Designing an antibody Fv against a TGS domain

The antibody Fv studied here covers a patch of a TGS domain-containing protein from Gammaproteobacteria, made up of a short helix, a piece of strand and the loops around them. The helix presents an aspartate among mostly nonpolar side chains, and the loops add both charged and hydrophobic residues.

Target sequence: LAHGSNPEEFLEHTKLELFSDQVYCFTPKGRLIALPRKAICIDFAYAVHTDIGNHCSRARINGVERPLVTELQNGDGVALA

Starting design: VH: QVHLEESGGGLVKPGGSLRLSCVASGFTFGDYFISWIRQAPGKGLEWLSYIFMKDGYPSNADSMKGRFTISRDNARSSLYLQVHSLRVEDTAVYYCARILYAEGHPSKLFDHWGQGTLVTVSS VL: QSALTQPPSASGTPGQRVTISCSGSSSNIGKDLVHWYQQLPGTAPKLLIYSNNERPSGVPDRFSGSRSGTSASLAISGLRSEDEADYYCAAWDVSTGEAVFGTGTKVTVL

Folding the sequences together gives this model.
Amino acid sequence: LAHGSNPEEFLEHTKLELFSDQVYCFTPKGRLIALPRKAICIDFAYAVHTDIGNHCSRARINGVERPLVTELQNGDGVALA
Amino acid sequence: QVHLEESGGGLVKPGGSLRLSCVASGFTFGDYFISWIRQAPGKGLEWLSYIFMKDGYPSNADSMKGRFTISRDNARSSLYLQVHSLRVEDTAVYYCARILYAEGHPSKLFDHWGQGTLVTVSS
Amino acid sequence: QSALTQPPSASGTPGQRVTISCSGSSSNIGKDLVHWYQQLPGTAPKLLIYSNNERPSGVPDRFSGSRSGTSASLAISGLRSEDEADYYCAAWDVSTGEAVFGTGTKVTVL
């Protein structure tokens, strides 16, 4: 299984093993994106693809619309428009 | 053409304050992060902060908290660095630099730099 | 703020190859891409290499970069007198969210 269908369960396992100093977020399709601490939605957008970074105007974090400069937390699901 | 220009440096006594400016032209300032970076005479580069020019709070190096205040004025395409309680070790050339993201990656690089403004802190 | 470790100097005669090492940690070079900056005497730094080994337009192909593990390297082949400058590696540290520069290497052309 490609990291499973439950991001929260996967991330909890990762935290226990890594003592992670990074932020791990997911695309709507469940792909894992690793980001530095203090990363914001714009950083996530560019990590997905440069075109998305250059053209995104809105972000949803866990289904809730947030400003592009919102700081991300481990396990966040991020959708960009 | 992308251009960045710093100003506001000069000779200051310890304990004093300065406001440094970075003026940009040739690109849409609000679409970019801009960084402050300094270099003490004969020393290497030290990252200080960056800010998204349209919105948000700055990201500062932990070592700079409490003495430096970064701010922006989008109407003037300007970035400012207010340096408080200056010390001799703050003597440096201060640069502003535009940030780009690496292709498909959250890594950031400094693609254009101003020529710097010298701050000298001496009694 | 920690620094990436570089040799303080490197030298060569015209036409030689000079390499500059850059040593970091698992939280910076080990996780991020490495960028290099050239600072000619009396001038501001200029982007020289980005994303480990990519050259911006106008940078000749005699400059190349690589990254392996927690270390990176810059190579200057066909050394020329105009290459005399300070060279800095840089990366972002994922554990702090901060940029980290190398200590700098002065390249001298003999």

All structures and outcomes here are computed, so every statement about binding is a prediction, not a measurement. HC and LC mark the binder's heavy and light chains, and numbering is sequential along each chain shown. Each round mutates the running best, which at first is the starting design.

1. What does HC Y101R do? This CDR-H3 tyrosine lies against target I42, D43 and Y46 and hydrogen bonds to D43. Prediction: The variant ranks far worse and is dropped. It has no reliable bound pose, so its contacts are unknown. Arginine could in principle pair with the aspartate, but a flexible, charged chain probably substitutes poorly for a flat ring on the helix.

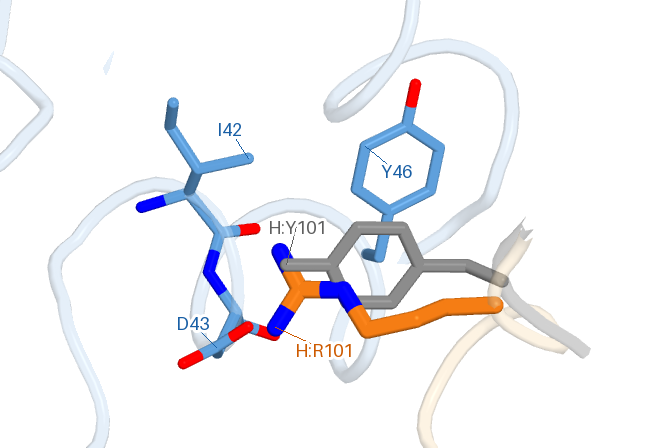
HC Y101R overlaid on the earlier pose, with the old side chain gray, the new one orange, and target I42, D43 and Y46 blue. Here and below, any dashes link polar atoms that lie close in one sampled model; only those that persist from model to model count as bonds in the text.

2. How does HC Y101F compare? It keeps the ring that meets target I42, D43 and Y46 and removes the hydroxyl. Prediction: It is a poorer predicted binder, though the loss is smaller than with arginine. Its placement is also uncertain. Since only the hydroxyl differs, the hydrogen bond to target D43 probably contributes something the ring cannot supply alone.

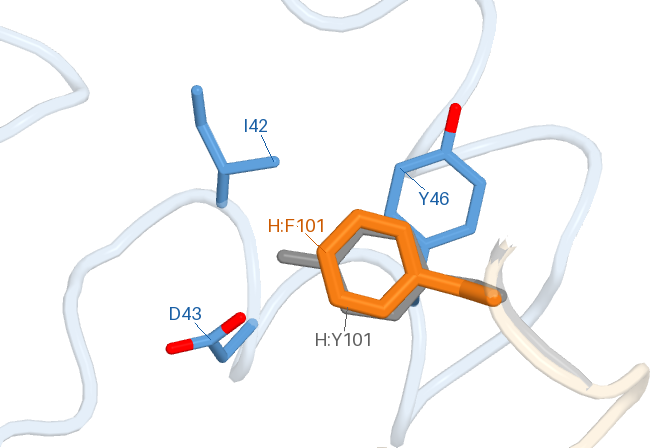
HC Y101F overlaid on the earlier pose, beside target I42, D43 and Y46.

3. What follows from HC K108N, at a CDR-H3 lysine that forms a salt bridge with target D43? Prediction: Predicted affinity decreases sharply, and no dependable complex emerges. Asparagine is shorter and neutral, so the likely cost is the missing positive charge beside the aspartate.

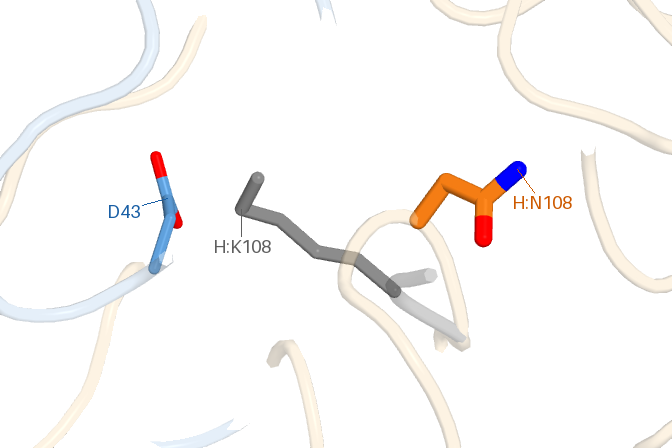
HC K108N and target D43, shown in the earlier pose.

4. What happens with HC D55E/LC D32N? HC D55 in CDR-H2 rests on target V69, while LC D32 in CDR-L1 has no steady contact. Prediction: The pair underperforms badly in silico and cannot be placed with confidence. One mutation lengthens an acid and the other removes a charge, but the contacts do not reveal which is responsible.

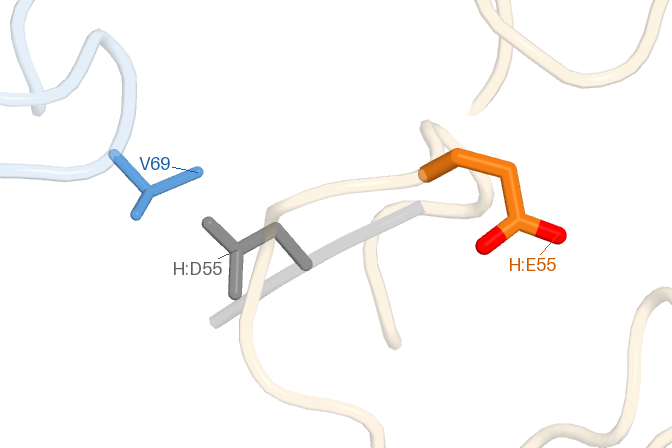
HC D55E overlaid on the earlier pose, near target V69.

5. How does LC E98W fare, at a CDR-L3 glutamate that only grazes target K38? Prediction: It ranks far worse, with no trustworthy pose. The acid may offer the lysine useful attraction even with little direct contact, or the bulky indole may not fit.

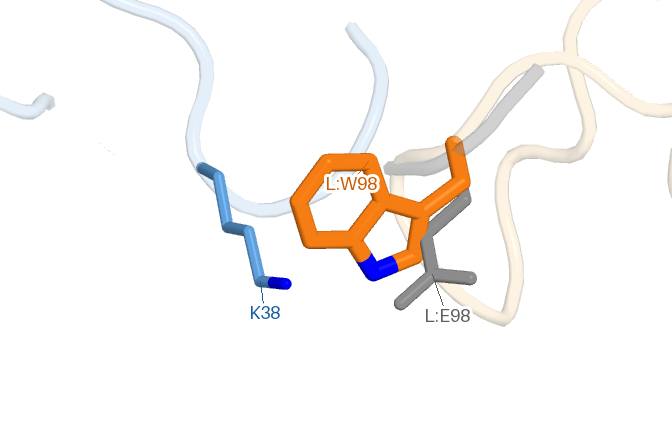
LC E98W and target K38, shown in the earlier pose.

6. What is the effect of LC S95D/T96L in CDR-L3? LC S95 touches target D21 and has a backbone hydrogen bond to target R37, and LC T96 has one to target K38. Prediction: This is a much poorer predicted binder, and the starting design remains the running best. The pose is unresolved. A new acid may repel target D21, or leucine may disturb the loop; the two effects cannot be separated.

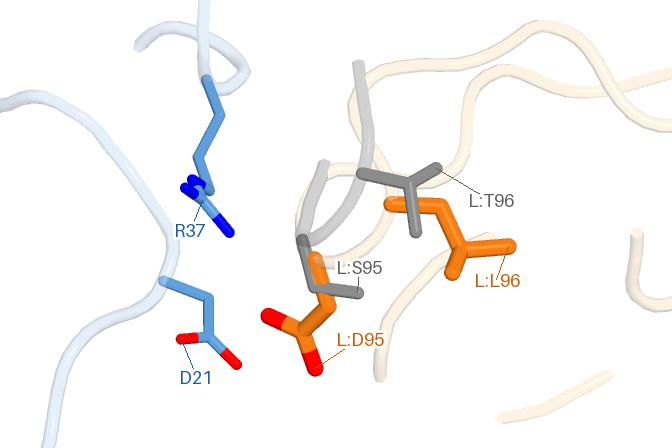
LC S95D/T96L overlaid on the earlier pose, with target D21 and R37.

7. What comes of HC D31E/F52Y? HC D31 in CDR-H1 makes no lasting contact, and HC F52 in CDR-H2 sits against target I42 and V69. Prediction: Predicted affinity increases greatly, and both mutations enter the running best. HC E31 still has no steady partner, HC Y52 contacts target I42, and HC Y57 now meets target I40. The backbone hydrogen bonds from LC S95 and T96 disappear. CDR-H2 may settle more snugly on the hydrophobic patch, although neither mutation can be credited alone.

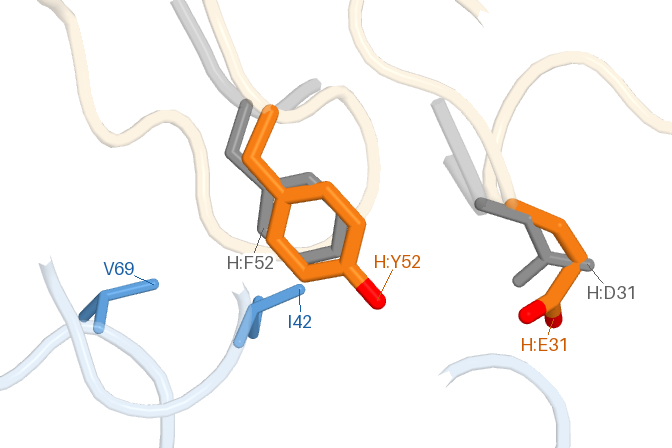
HC D31E/F52Y with target I42 and V69.

8. How does HC F29S/L109Y rank? Neither HC F29 in CDR-H1 nor HC L109 in CDR-H3 consistently touches the target. Prediction: The variant outperforms the running best in silico and replaces it. The new residues make no steady target contact either, so contacts do not explain the gain. An indirect effect on loop shape is possible.

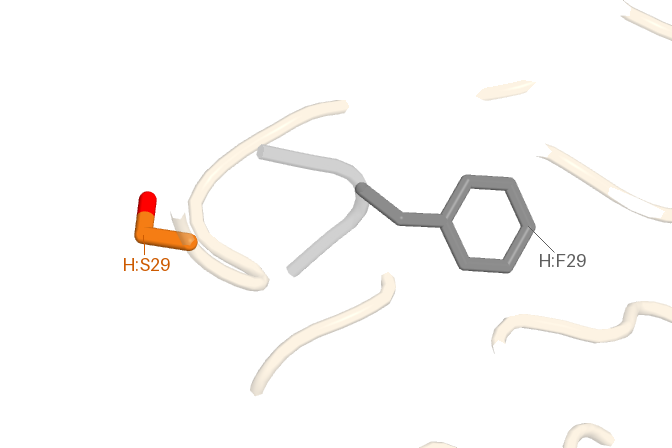
HC F29S, with the old binder overlaid on the new pose and no target residue close enough to draw.

9. What does HC A102I do, where a CDR-H3 alanine brushes target T50? Prediction: It ranks far worse and is set aside. No convincing pose is found. A larger, branched side chain may crowd the helix or distort the loop next to HC Y101.

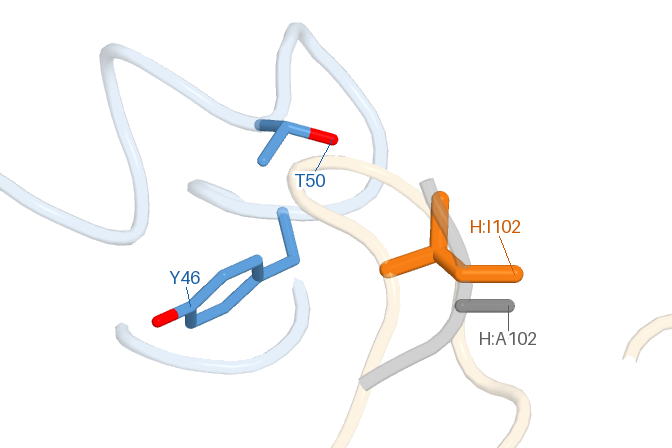
HC A102I overlaid on the earlier pose, near target Y46 and T50.

10. What about HC Y52I? In the current running best, this tyrosine contacts both target I42 and V69. Prediction: Predicted affinity is about unchanged, and the tyrosine stays. Isoleucine only skims target I40, I42 and V69, while HC F33 loses target I40 and LC K31 loses target Q22. A ring seems dispensable here, though the thinner contacts do not explain why the ranking holds.

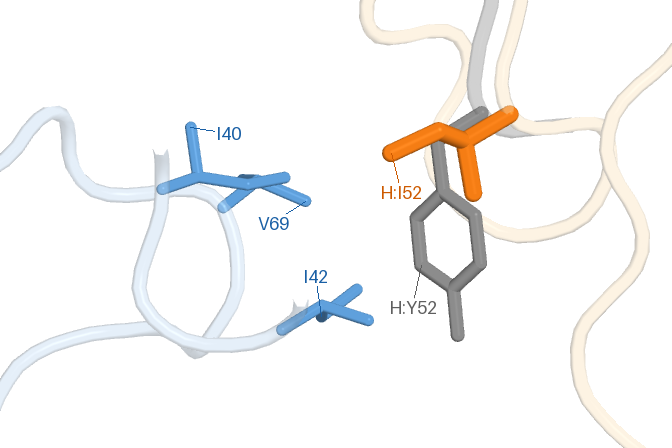
HC Y52I with target I40, I42 and V69.

11. How does the design respond to HC G104Q, at a CDR-H3 glycine whose backbone hydrogen bonds to target T50? Prediction: It becomes a far poorer predicted binder. Glutamine finds no stable contact, the bond is gone, and LC K31 leaves target Q22. Glycine permits backbone angles that other residues resist, which this loop may need to approach the helix.

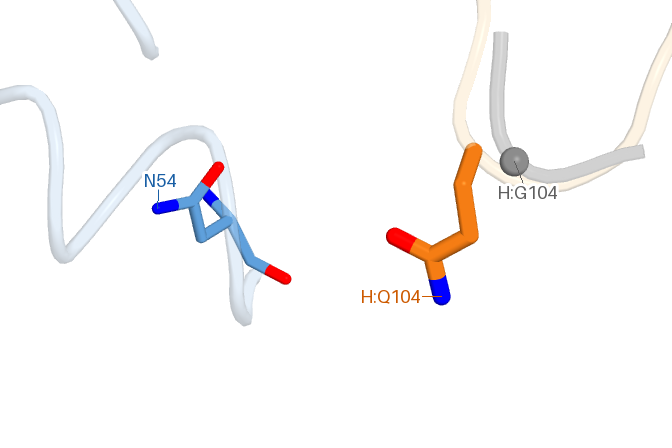
HC G104Q near target N54, with the old binder overlaid on the new pose.

12. What results from HC F33T? This CDR-H1 phenylalanine covers target I40 and I42. Prediction: The variant underperforms in silico. Threonine holds neither isoleucine. The backbone hydrogen bonds from HC G104 to target T50 and from HC H105 to target Y46 also vanish, although HC E103 gains a bond to T50. The large nonpolar ring probably both covers the patch and helps position CDR-H3.

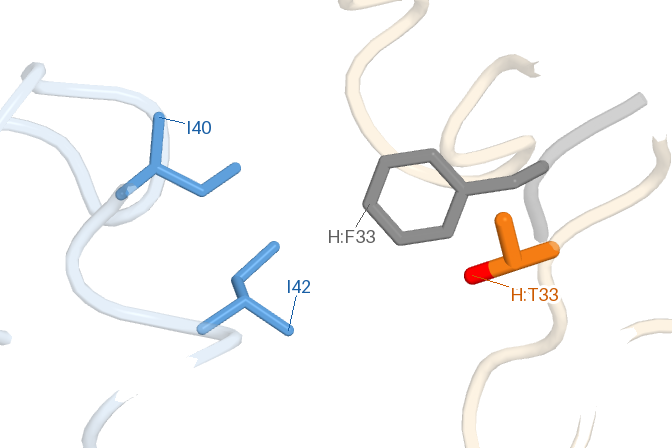
HC F33T with target I40 and I42.

13. Where does HC D55L rank, given that the aspartate rests on target V69? Prediction: It comes out about level with the running best and is not carried forward. Leucine touches the same valine, so the negative charge appears unnecessary. This does not settle round 4, since glutamate may behave differently from leucine.

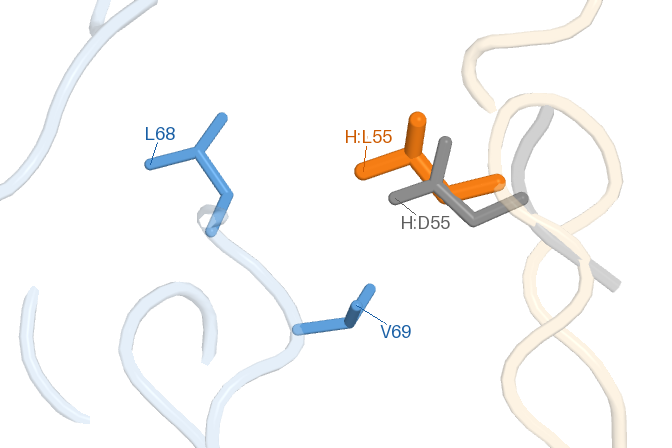
HC D55L with target L68 and V69.

14. What does LC K31R change? This CDR-L1 lysine forms a salt bridge with target D21 and leans on target Q22. Prediction: The variant is a better predicted binder and becomes the running best. Arginine keeps both contacts, adds a hydrogen bond to target Q22 and reaches target F19. Elsewhere, HC E103 gains packing and a hydrogen bond with target T50. The broad guanidinium group likely suits this loop because it preserves the charge while offering more donors and more surface.

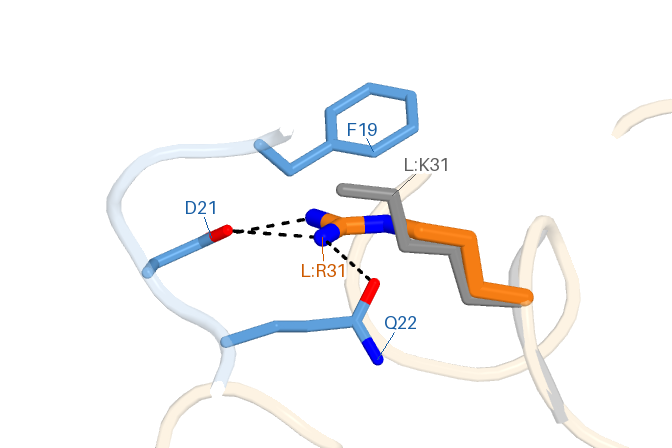
LC K31R with target F19, D21 and Q22.

15. How does HC Y101F/LC E98G fare? HC Y101 contacts target I42, D43 and Y46 and hydrogen bonds to D43, while LC E98 now has a salt bridge with target K38. Prediction: Predicted affinity decreases. Phenylalanine retains the packing without the hydrogen bond, and glycine gives up the salt bridge. HC N60 gains a backbone hydrogen bond to target K38, and HC E103 loses its packing against target T50. Both missing polar links may matter, consistent with rounds 2 and 5, but their shares are unknown.

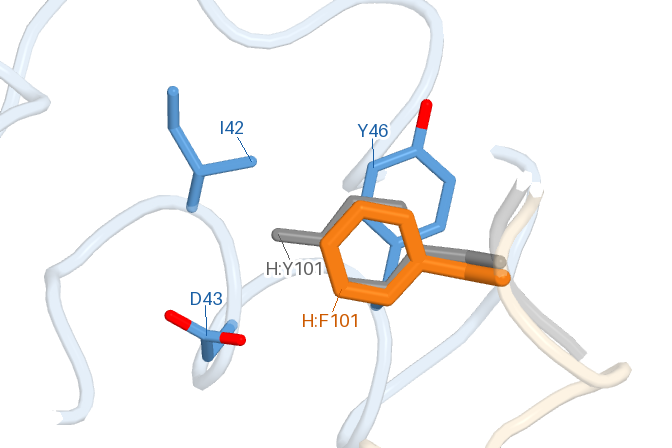
HC Y101F with target I42, D43 and Y46.

16. What happens with HC Y52M, at the tyrosine lying on target I42 and V69? Prediction: It ranks worse. Methionine touches the same pair, but HC E103 loses its hydrogen bond and packing with target T50. Because isoleucine is tolerated in round 10, loss of the ring alone is an unlikely cause; the more flexible methionine may seat the binder differently.

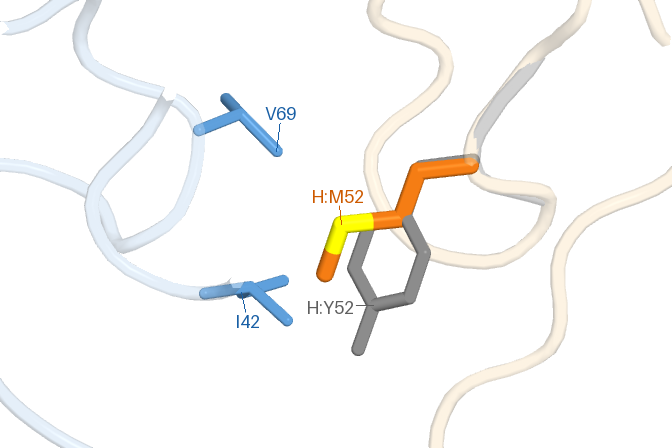
HC Y52M with target I42 and V69.

17. What is the effect of HC Y101V, at the tyrosine that spans target I42, D43 and Y46 and hydrogen bonds to D43? Prediction: The variant underperforms by a wide margin in silico, and its position on the target is unclear. Valine is nonpolar but short. Taken with arginine and phenylalanine, it suggests that both the ring and the hydroxyl count.

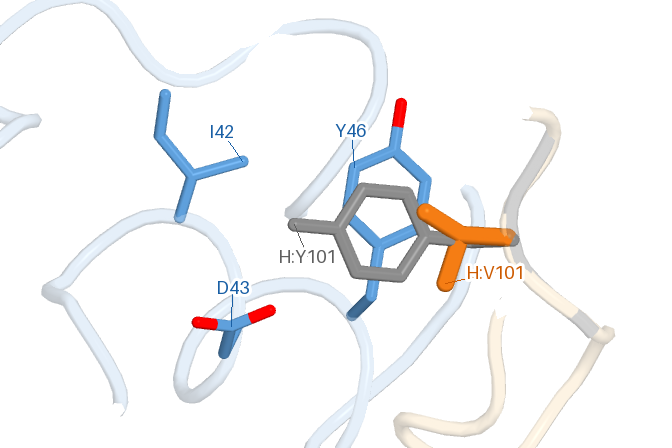
HC Y101V overlaid on the earlier pose, beside target I42, D43 and Y46.

18. How does HC E103T/LC V94W compare? HC E103 in CDR-H3 touches and hydrogen bonds to target T50. LC V94 in CDR-L3 contacts target Q22 and P36, and its backbone bonds to that of target R37. Prediction: The ranking is essentially unchanged, so neither mutation is kept. Tryptophan retains the valine's contacts and extends to target A34 and L35, but threonine scarcely reaches target T50, and LC R31 loses target F19. Gains and losses may cancel, though neither mutation is tested alone.

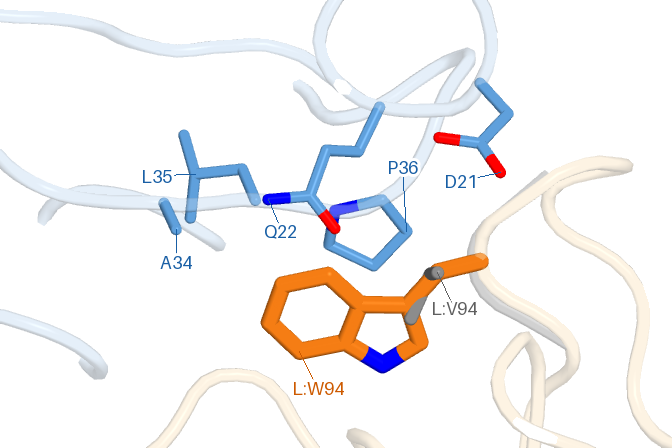
LC V94W with target D21, Q22, A34, L35 and P36.

The best design overall comes from round 14 and carries HC F29S/D31E/F52Y/L109Y and LC K31R. It ranks far better than the start, and its interface is modelled with confidence.

Final design: VH: QVHLEESGGGLVKPGGSLRLSCVASGFTSGEYFISWIRQAPGKGLEWLSYIYMKDGYPSNADSMKGRFTISRDNARSSLYLQVHSLRVEDTAVYYCARILYAEGHPSKYFDHWGQGTLVTVSS VL: QSALTQPPSASGTPGQRVTISCSGSSSNIGRDLVHWYQQLPGTAPKLLIYSNNERPSGVPDRFSGSRSGTSASLAISGLRSEDEADYYCAAWDVSTGEAVFGTGTKVTVL

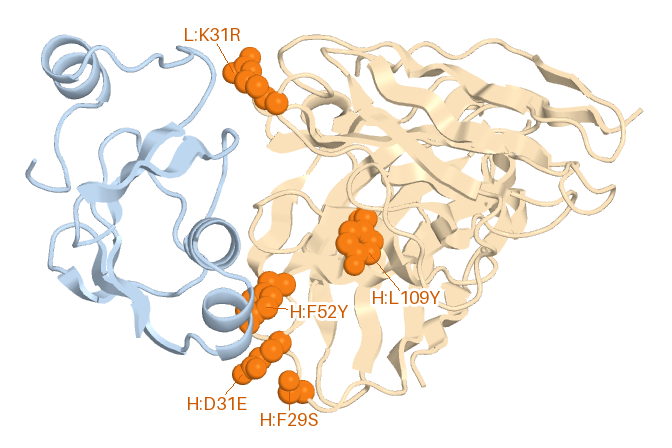
The whole final complex, with the target pale blue, the binder pale orange and the side chains that differ from the start as orange spheres.

On the target helix, the predictions favor two partners for D43: a tyrosine at HC 101, whose ring also covers target I42 and Y46, and a positively charged lysine at HC 108. Between them, they favor a small alanine at HC 102 and glycine at HC 104, in a loop whose backbone bonds to target Y46 and T50 and whose HC P106 rests on target L35, P36 and A47.

Over the hydrophobic patch of target I40, I42 and V69, the favored design places aromatic side chains at HC 33, 52 and 57, though isoleucine at HC 52 does about as well, as does leucine for the aspartate at HC 55. At the charged loops, the predictions favor opposite charges: arginine at LC 31 for target D21 and its neighbors F19 and Q22, and glutamate at LC 98, which joins HC D62 in pairing with target K38.

The predictions argue against removing the ring or hydroxyl of HC Y101, neutralizing HC K108, enlarging HC A102 or G104, shrinking HC F33, and placing methionine at HC 52 or tryptophan at LC 98. HC D55E/LC D32N and LC S95D/T96L are also disfavored, but are judged only as pairs.